# Binding an alanine-rich surface on gluconokinase

How does a small protein grip a surface that offers so few large side chains? This site on an Actinomycetes gluconokinase centred on a helical stretch rich in alanine, where methyl groups and polar backbone atoms lay among a few larger hydrophobic and charged residues.

Target sequence: MGIDHVVVMGVSGVGKSSVGPRLASHLGWTFADADDFHPAANIAKMSAGIPLTTADRAPWLETVRAWMAEAAPGTGTVVACSALRREYRNVLSSAGSEVLFVHLHADAETLRRRMQQRDHFMPTDLLDSQIADLEPLHESETGLTVDAADDLETVLVNLFNRIDTRTTTPEMQVNA

Starting 64-residue minibinder: MTEEELEKIKKELREMIEFAEKRGVDMSELKDLLENGTEEQLKKFHKNFDYYKGMFKRSMKVYQ

The predicted pose of the binder on its target:
């Protein structure tokens, strides 16, 4: 496969931490959750509802990029990262020769209903903020969008088929 | 919110500030929240912290 890294992106609660490890296992690659790389100051600000600035995010994104770039020879990486803005994706895409962005998508109404049905909560203002921040994958980016409204196993089957099919054909997925 | 709930929230915020300051992090904004924050602001902090506390713990490696 010409792709050497995958970023599983999307808003909080869409399933990145469920999909990411399963995809890494499927590929035989190393997994990390980008949120584990935040310095404590960023987590404190997020906990207080204080927006992160560009200055706050820059070292965090560079740490994630460096982790991806330092992968052992012959091994790729899968990173779960919201990666909501193109600027953030540009930093991560510089980690290797070809970084694939897998956007797990579900509409806002679906996500809000899931939150209401679950006893596991994400603050509603966090979700709204992330939906507002999301810049869709641009046609110049190497990426694909996966419907995350389905159950996890259906999402995984669809994702694996699309990734495996790309490794059996010369054509890369969607980069219009 | 009860006085007990408010003191629990403030205790969590103090512990976060203390832990982060030991690591050289500027916590001025959060200190202002602790000292001058409304009950609504502190409630929002508490809700957000419950969501983020696993991430906070992992990011520190050592959770004392």
């Amino acid at each position: 496969m010409g792709i050497d890294h995958v970023v599983v992106m999307g808003v909080s609660g869409v399933g990145k931490s469920s999909v990411g490890p399963r995809l890494a296992s499927h590929l035989g690659w190393t997994f990390a959750d980008a949120d584990d790389f935040h310095p404590a100051a960023n987590i404190a600000k997020m906990s207080a509802g204080i927006p992160l600035t560009t200055a706050d995010r820059a070292p965090w994104l560079e740490t994630v990029r460096a982790w991806m770039a330092e992968a052992a020879p012959g091994t790729g990486t899968v990173v779960a990262c919201s990666a909501l803005r193109r600027e953030y994706r540009n930093v991560l895409s510089s980690a290797g020769s070809e970084v694939l962005f897998v956007h797990l998508h579900a509409d806002a109404e679906t996500l809000r209903r899931r939150m209401q049905q679950r006893d596991h909560f994400m603050p509603t203002d966090l979700l709204d903020s992330q939906i507002a921040d999301l810049e869709p994958l641009h046609e110049s980016e190497t990426g694909l969008t996966v419907d995350a409204a389905d159950d996890l196993e259906t999402v995984l089957v669809n994702l694996f088929n699309r990734i495996d099919t790309r490794t059996t054909t010369p054509e890369m997925q969607v980069n219009a | 919110m009860t006085e007990e709930e408010l003191e629990k929230i403030k205790k969590e915020l103090r512990e976060m500030i203390e832990f982060a300051e030991k690591r050289g992090v500027d916590m001025s904004e959060l200190k202002d929240l602790l000292e001058n924050g409304t009950e609504e602001q502190l409630k929002k902090f508490h809700k957000n912290f419950d969501y983020y506390k696993g991430m906070f713990k992992r990011s520190m490696k050592v959770y004392q």

All structures were computed, and every verdict on binding was a prediction from the modelled interface rather than a measurement. Each mutant was made from, and compared with, the best design so far, called the reference.

## The loop and the first two helices

V25I enlarged a binder loop valine that rested against target Ala41. Predicted affinity was essentially unchanged, so the starting design remained the reference. Ile25 still met Ala41, and small contact changes elsewhere brought no net benefit.

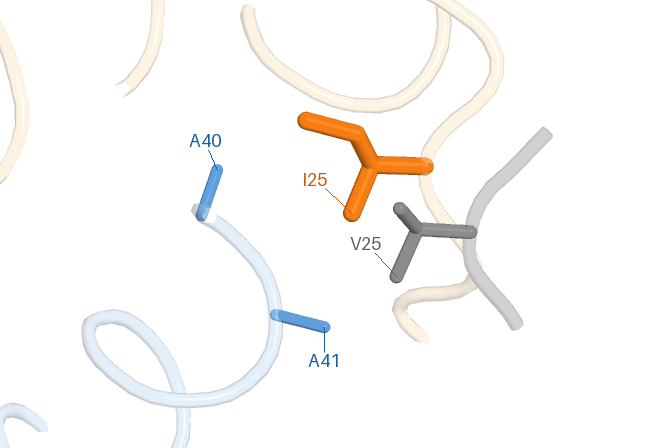
V25I beside target Ala40 and Ala41, with the old side chain gray, the new one orange and target residues blue. The close-ups each come from a single predicted structure, whose polar contacts are dashed; the text goes by what most predictions agree on, which may be fewer bonds.

V25I/M60Q paired that mutation with replacement of a helix 3 methionine that lay against target Ala40. This mutant also came out level by the score and was set aside. Ile25 stayed on Ala41 while Gln60 made no lasting contact, suggesting that the methionine's contact was dispensable.

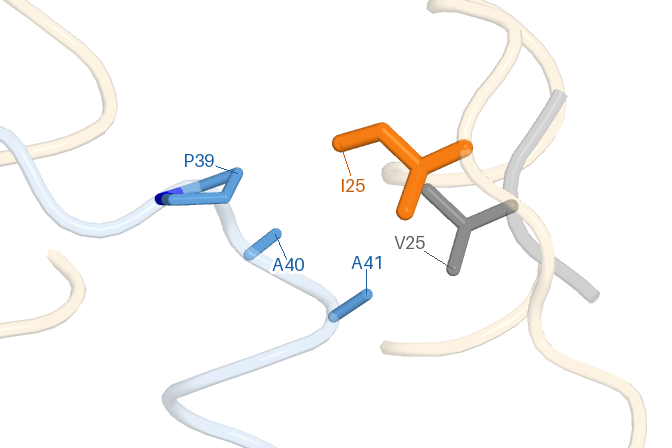
V25I with target Pro39, Ala40 and Ala41.

D32E lengthened a helix 2 aspartate that had no stable target partner. It was expected to leave affinity about the same and was not kept. Glu32 preserved the charge and likewise stayed out of the interface.

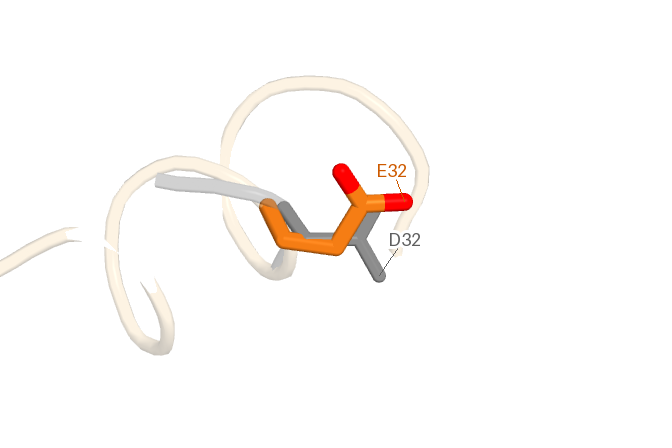
D32E, with no target residue near enough to draw.

A20E/E39L changed residues in helices 1 and 3, neither of which engaged the target. Predicted affinity rose sharply, and this mutant became the reference. Glu20 lay against target Pro39, Ala40 and Ala41 and hydrogen-bonded to the backbone of both alanines, while Leu39 made no steady contact. A carboxylate suits the free backbone NH groups at the start of a helix, which offered a plausible explanation, but neither mutation was tested alone.

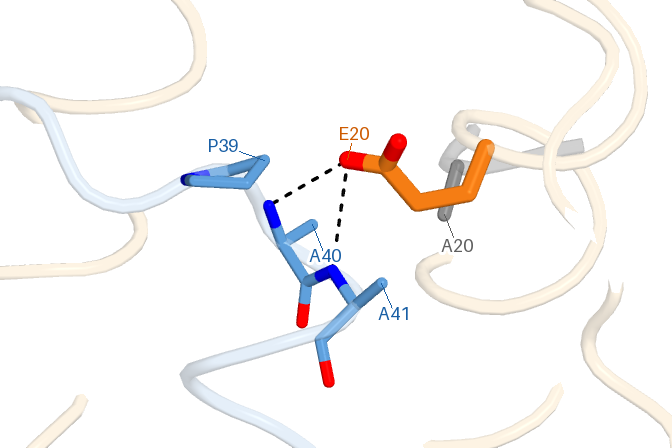
A20E with target Pro39, Ala40 and Ala41, the old binder overlaid on the new pose.

## The fringe of the interface

K44N replaced a helix 3 lysine that only grazed target Ser47, Ala48 and Gly49. It was predicted to diminish binding and was dropped. Asn44 brushed only Ser47, and binder Leu30 lost its contact with target Lys45. The lysine's reach or charge may have helped.

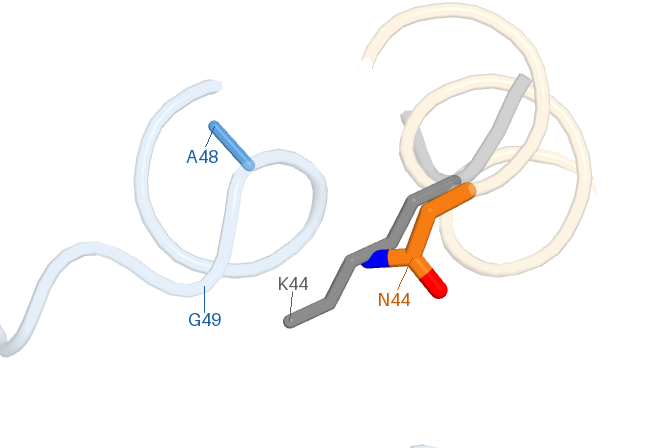
K44N with target Ala48 and Gly49.

F19W enlarged a helix 1 ring that lightly touched target Ala40. The mutant was expected to be a much weaker binder and was discarded. Trp19 held no stable contact, although binder Tyr51 gained a hydrogen bond to target Ser12. These contacts did not explain so large a loss.

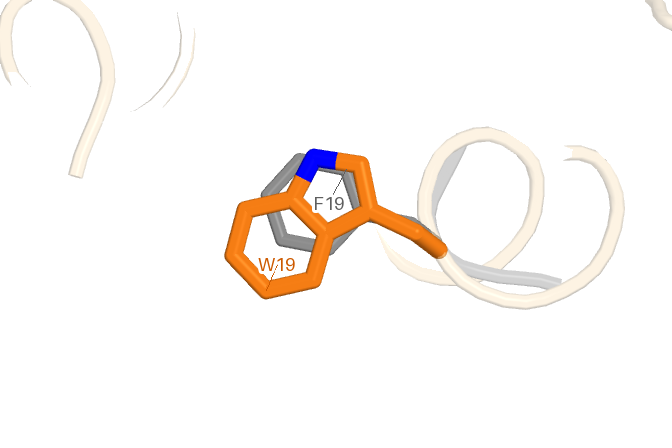
F19W, the old binder overlaid on the new pose, with no target residue in drawing range.

## The binding face of helix 3

R58N removed an arginine that lay against target Asp36 and formed a salt bridge with it. Predicted affinity fell steeply, and the reference stood. Asn58 scarcely reached Asp36, the binder shifted, and its Glu20 lost both hydrogen bonds to the target backbone. The long, positive side chain probably helped hold the whole binder in register.

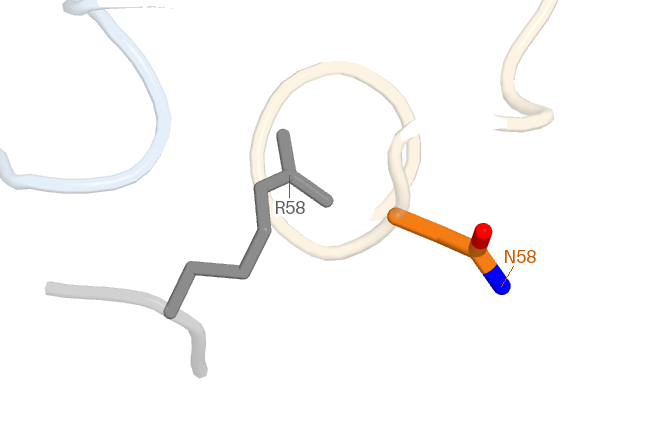
R58N, the old binder overlaid on the new pose, with no target residue close enough to show.

F56H replaced a phenylalanine seated on target Ala40 and Ile43. This mutant was far inferior by the score and was rejected. His56 only skimmed target Asp36 and His38, the pose moved, and binder Glu20 again lost its hydrogen bonds. A smaller, more polar ring seemed poorly suited to that hydrocarbon patch.

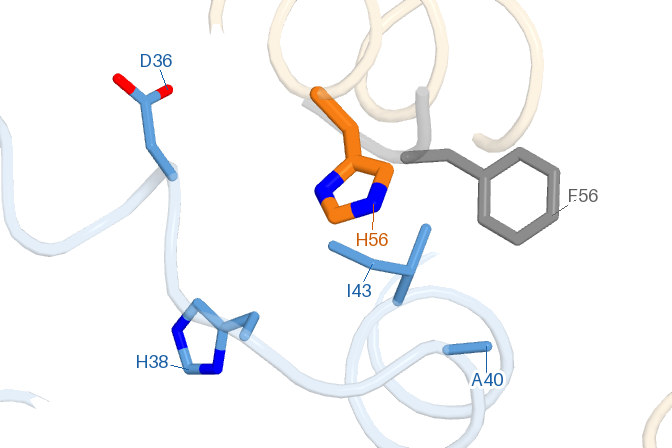
F56H with target Asp36, His38, Ala40 and Ile43.

Y52W/F56Y enlarged the tyrosine covering target Ile43, Met46 and Ser47 and added a hydroxyl to the ring on Ala40 and Ile43. The pair was expected to reduce affinity greatly and was not kept. No reliable binding pose emerged. Crowding around Ile43 was possible, but the two effects could not be separated.

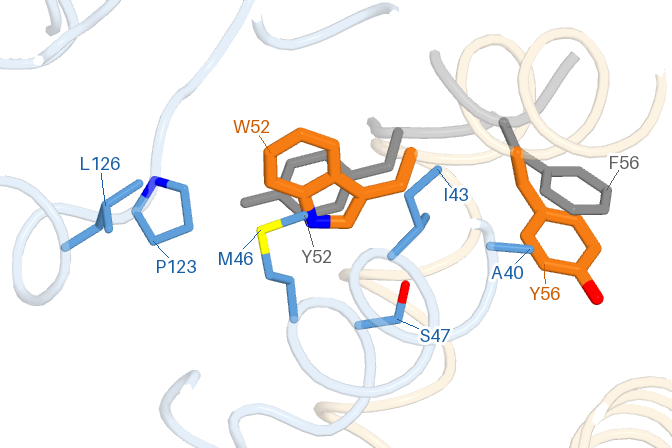
Y52W/F56Y with target residues including Ala40, Ile43, Met46 and Ser47.

F49T exchanged a ring lying on target Ser47 for a short, polar side chain. Predicted binding dropped heavily, so Phe49 stayed. The mutant could not be placed with confidence. Threonine offers less surface and favors helices less, so both packing and folding may have suffered.

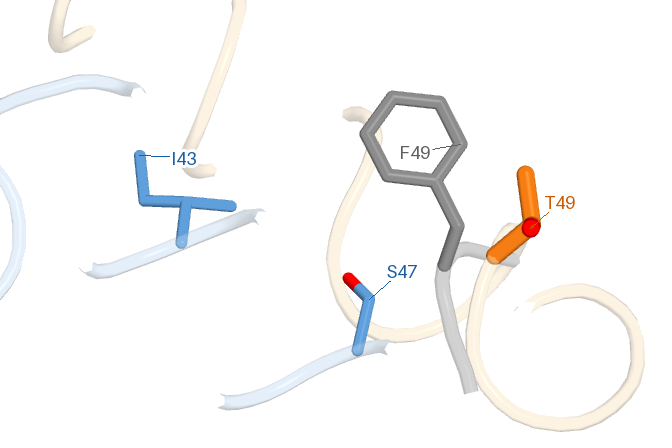
F49T with target Ile43 and Ser47.

N48L/F56S replaced an asparagine that touched target Ser47 and Pro123 and hydrogen-bonded to the Ser47 backbone, along with the phenylalanine on Ala40 and Ile43. The result was expected to be a far weaker binder and was dropped. Its pose was uncertain. Leucine's side chain cannot form that bond and serine cannot match the ring's coverage, so either could have contributed.

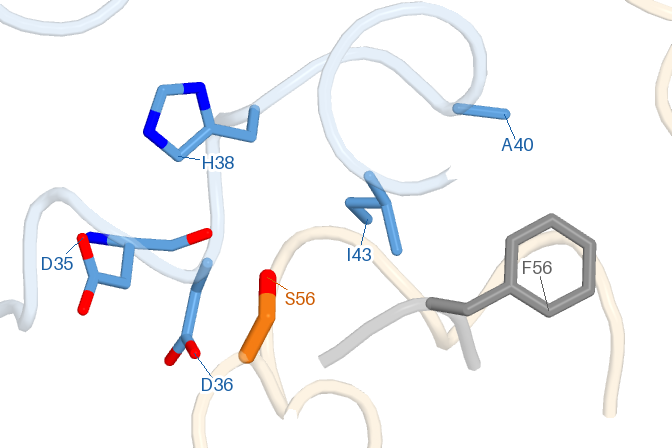
F56S overlaid on the earlier design's pose, with target Asp35, Asp36, His38, Ala40 and Ile43.

F45Q/S59G altered a phenylalanine spanning target Ala44, Ser47 and Ala48 and a serine hydrogen-bonded to the backbone of target His38. Predicted affinity fell sharply, leaving the reference in place. There was no dependable pose to inspect. Lost hydrophobic cover, the missing hydroxyl and glycine's flexibility were all possible causes.

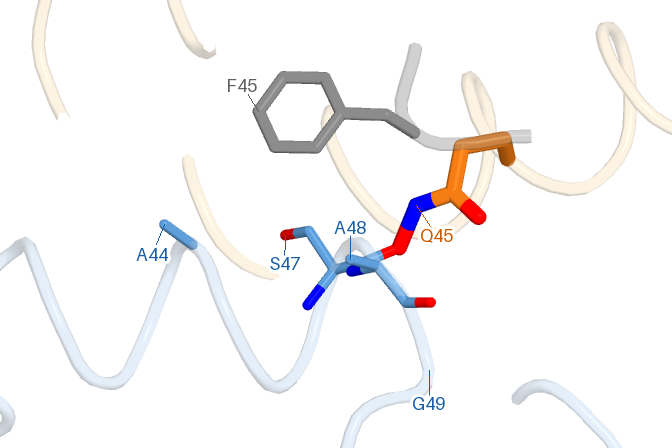
F45Q with target Ala44, Ser47, Ala48 and Gly49.

## Around target Lys45 and Ala48

E29D shortened a helix 2 glutamate that formed a salt bridge with target Lys45 and leaned on Ile50. It was expected to reduce affinity and was not carried forward. Asp29 made only glancing contact with either residue. Since the charge was unchanged, reach was the likely problem.

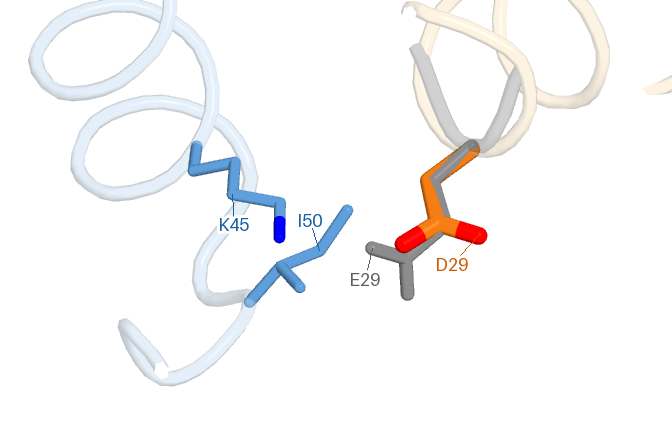
E29D with target Lys45 and Ile50.

F45R changed only the helix 3 phenylalanine over target Ala44, Ser47 and Ala48. The mutant was much inferior by the score and was discarded. No trustworthy pose was found. Those small, uncharged target residues presumably offered little to repay the cost of burying a charge.

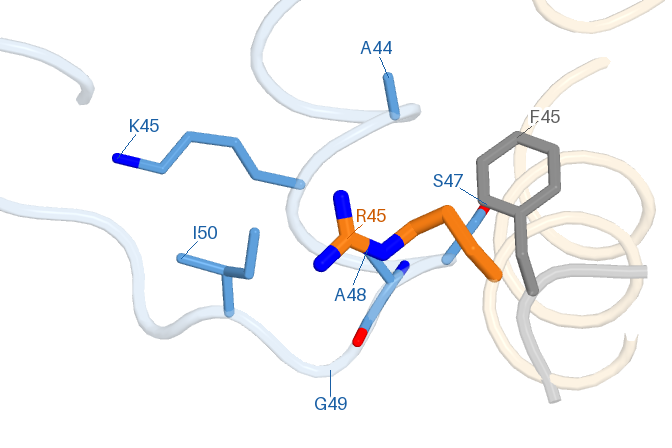
F45R overlaid on the earlier design's pose, with target residues including Ala44, Ser47 and Ala48.

## Along the target helix, from Ala40 to Ser47

M27S put a small polar residue in place of a loop methionine that touched target Ala41. Predicted affinity rose, and the mutant became the reference. Ser27 had no steady target contact, but binder Leu30 settled onto target Ala40 and Ala41, perhaps because there was now more room. The gain came even though binder Glu20 lost its hydrogen bond to Ala41, binder Met16 left target Ala44, and binder Glu29 approached the like-charged target Asp56.

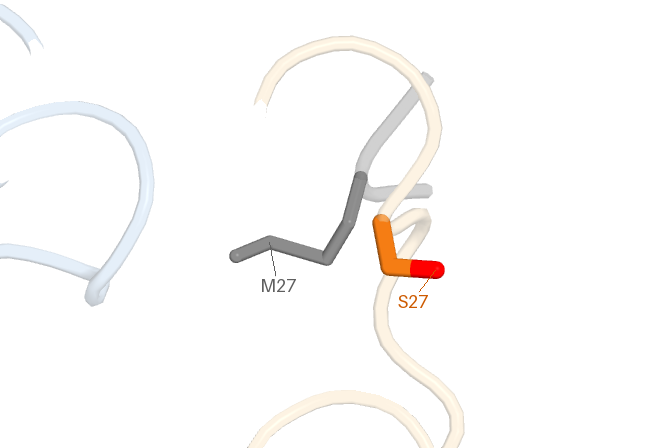
M27S, the old binder overlaid on the new pose, with no target residue near enough to draw.

E20L/F56L replaced both the glutamate bonded to the target Ala40 backbone and the phenylalanine on Ala40 and Ile43. Predicted affinity hardly moved, and the reference was retained. In a shifted pose, Leu56 covered the same two residues, Leu20 met target Ala44, and binder Val25 reached Ala40 and Ala41. New hydrophobic packing may have offset the loss of the hydrogen bond and of binder Glu29's salt bridge.

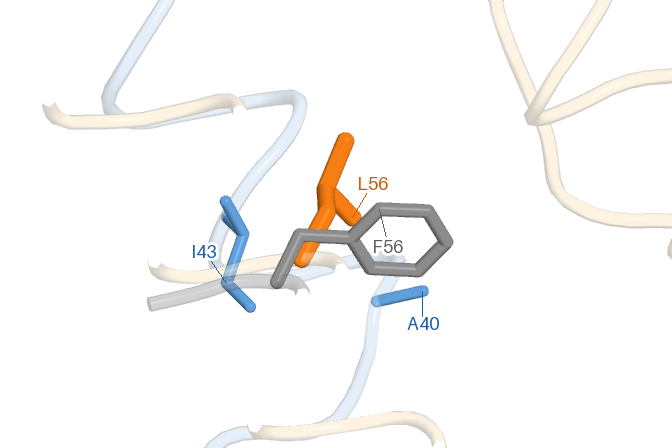
F56L with target Ala40 and Ile43.

Y52K replaced the helix 3 tyrosine lying across target Ile43, Met46 and Ser47. It was predicted to diminish binding greatly and was rejected. The complex could not be modelled confidently. A flexible, charged chain was probably a poor substitute for a broad ring on this largely nonpolar patch.

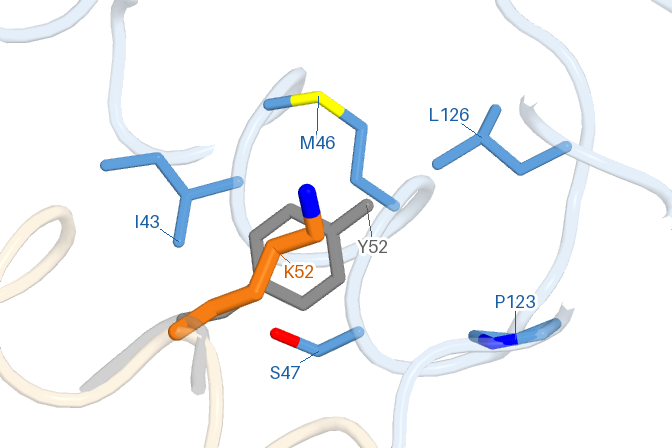
Y52K with target Ile43, Met46, Ser47, Pro123 and Leu126.

## The end of helix 3 and the start of helix 2

M60Q, now on its own, changed a methionine that no longer had a stable target contact. It was expected to enhance affinity, and the mutant became the reference. Gln60 found no partner either. Elsewhere, binder Met16 gained target Ile43 and binder Gln41 gained target Ala48, while binder Asn48 lost its hold on target Ser47. The benefit seemed indirect and dependent on context, since V25I/M60Q had made little difference to the starting design.

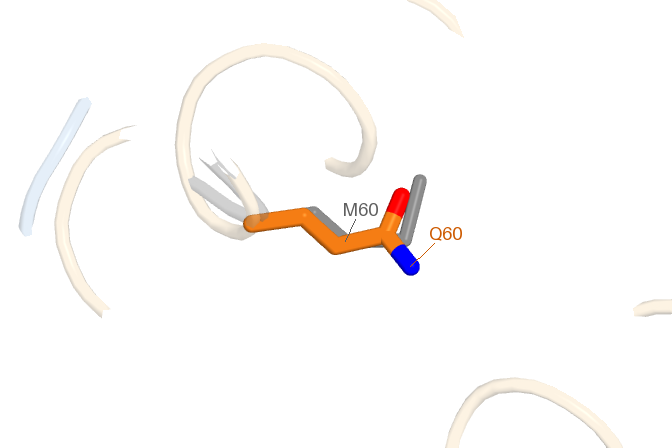
M60Q, with no target residue in drawing range.

E29H replaced the glutamate that paired with target Lys45 but also sat near target Asp56. Predicted affinity fell a long way, so Glu29 stayed. His29 rested on target Ile50 without the salt bridge, the pose shifted, and binder Met16 and Glu20 both left target Ala40. Any relief from charge repulsion was apparently outweighed by these losses.

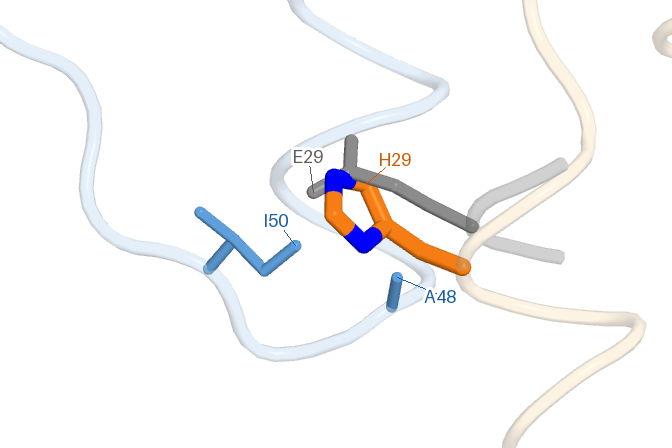
E29H with target Ala48 and Ile50, the old binder overlaid on the new pose.

## The whole interface

The best design carried A20E/M27S/E39L/M60Q. Its interface was modelled with confidence, and it was expected to be a much stronger binder than the starting design.

Final sequence: MTEEELEKIKKELREMIEFEEKRGVDSSELKDLLENGTLEQLKKFHKNFDYYKGMFKRSQKVYQ

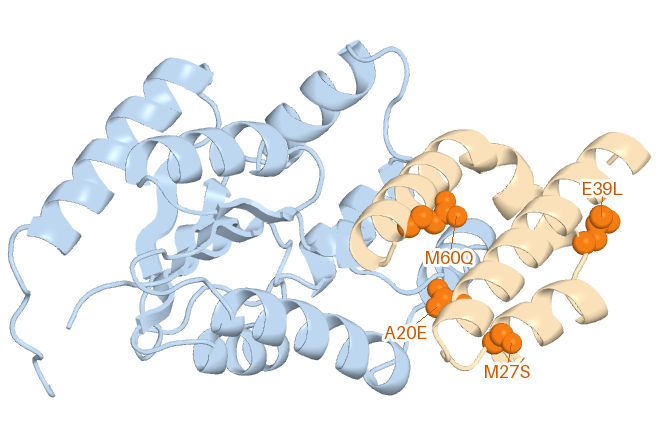
The final complex, with the target pale blue, the binder pale orange and side chains that differ from the start as orange spheres.

The predictions favored a hydrophobic face on binder helix 3, with Phe45 over target Ala44 and Ala48, Tyr52 over Ile43 and Met46, and Phe56 over Ala40 and Ile43. Leucine was tolerated at binder position 56, though tested only alongside E20L. Binder Phe49 also appeared worth keeping, despite not being among the final contacts.

Around that face, they favored long charged side chains on the binder: Arg58 for target Asp36, Glu29 for target Lys45 and, less certainly, Glu20 for the Ala40 backbone. Serine and glutamine were preferred to methionine at binder positions 27 and 60, where neither needed to touch the target. The predictions argued against shortening the salt-bridging residues or binder Lys44, replacing the central rings with charged or smaller polar side chains, and enlarging rings as in F19W or Y52W/F56Y.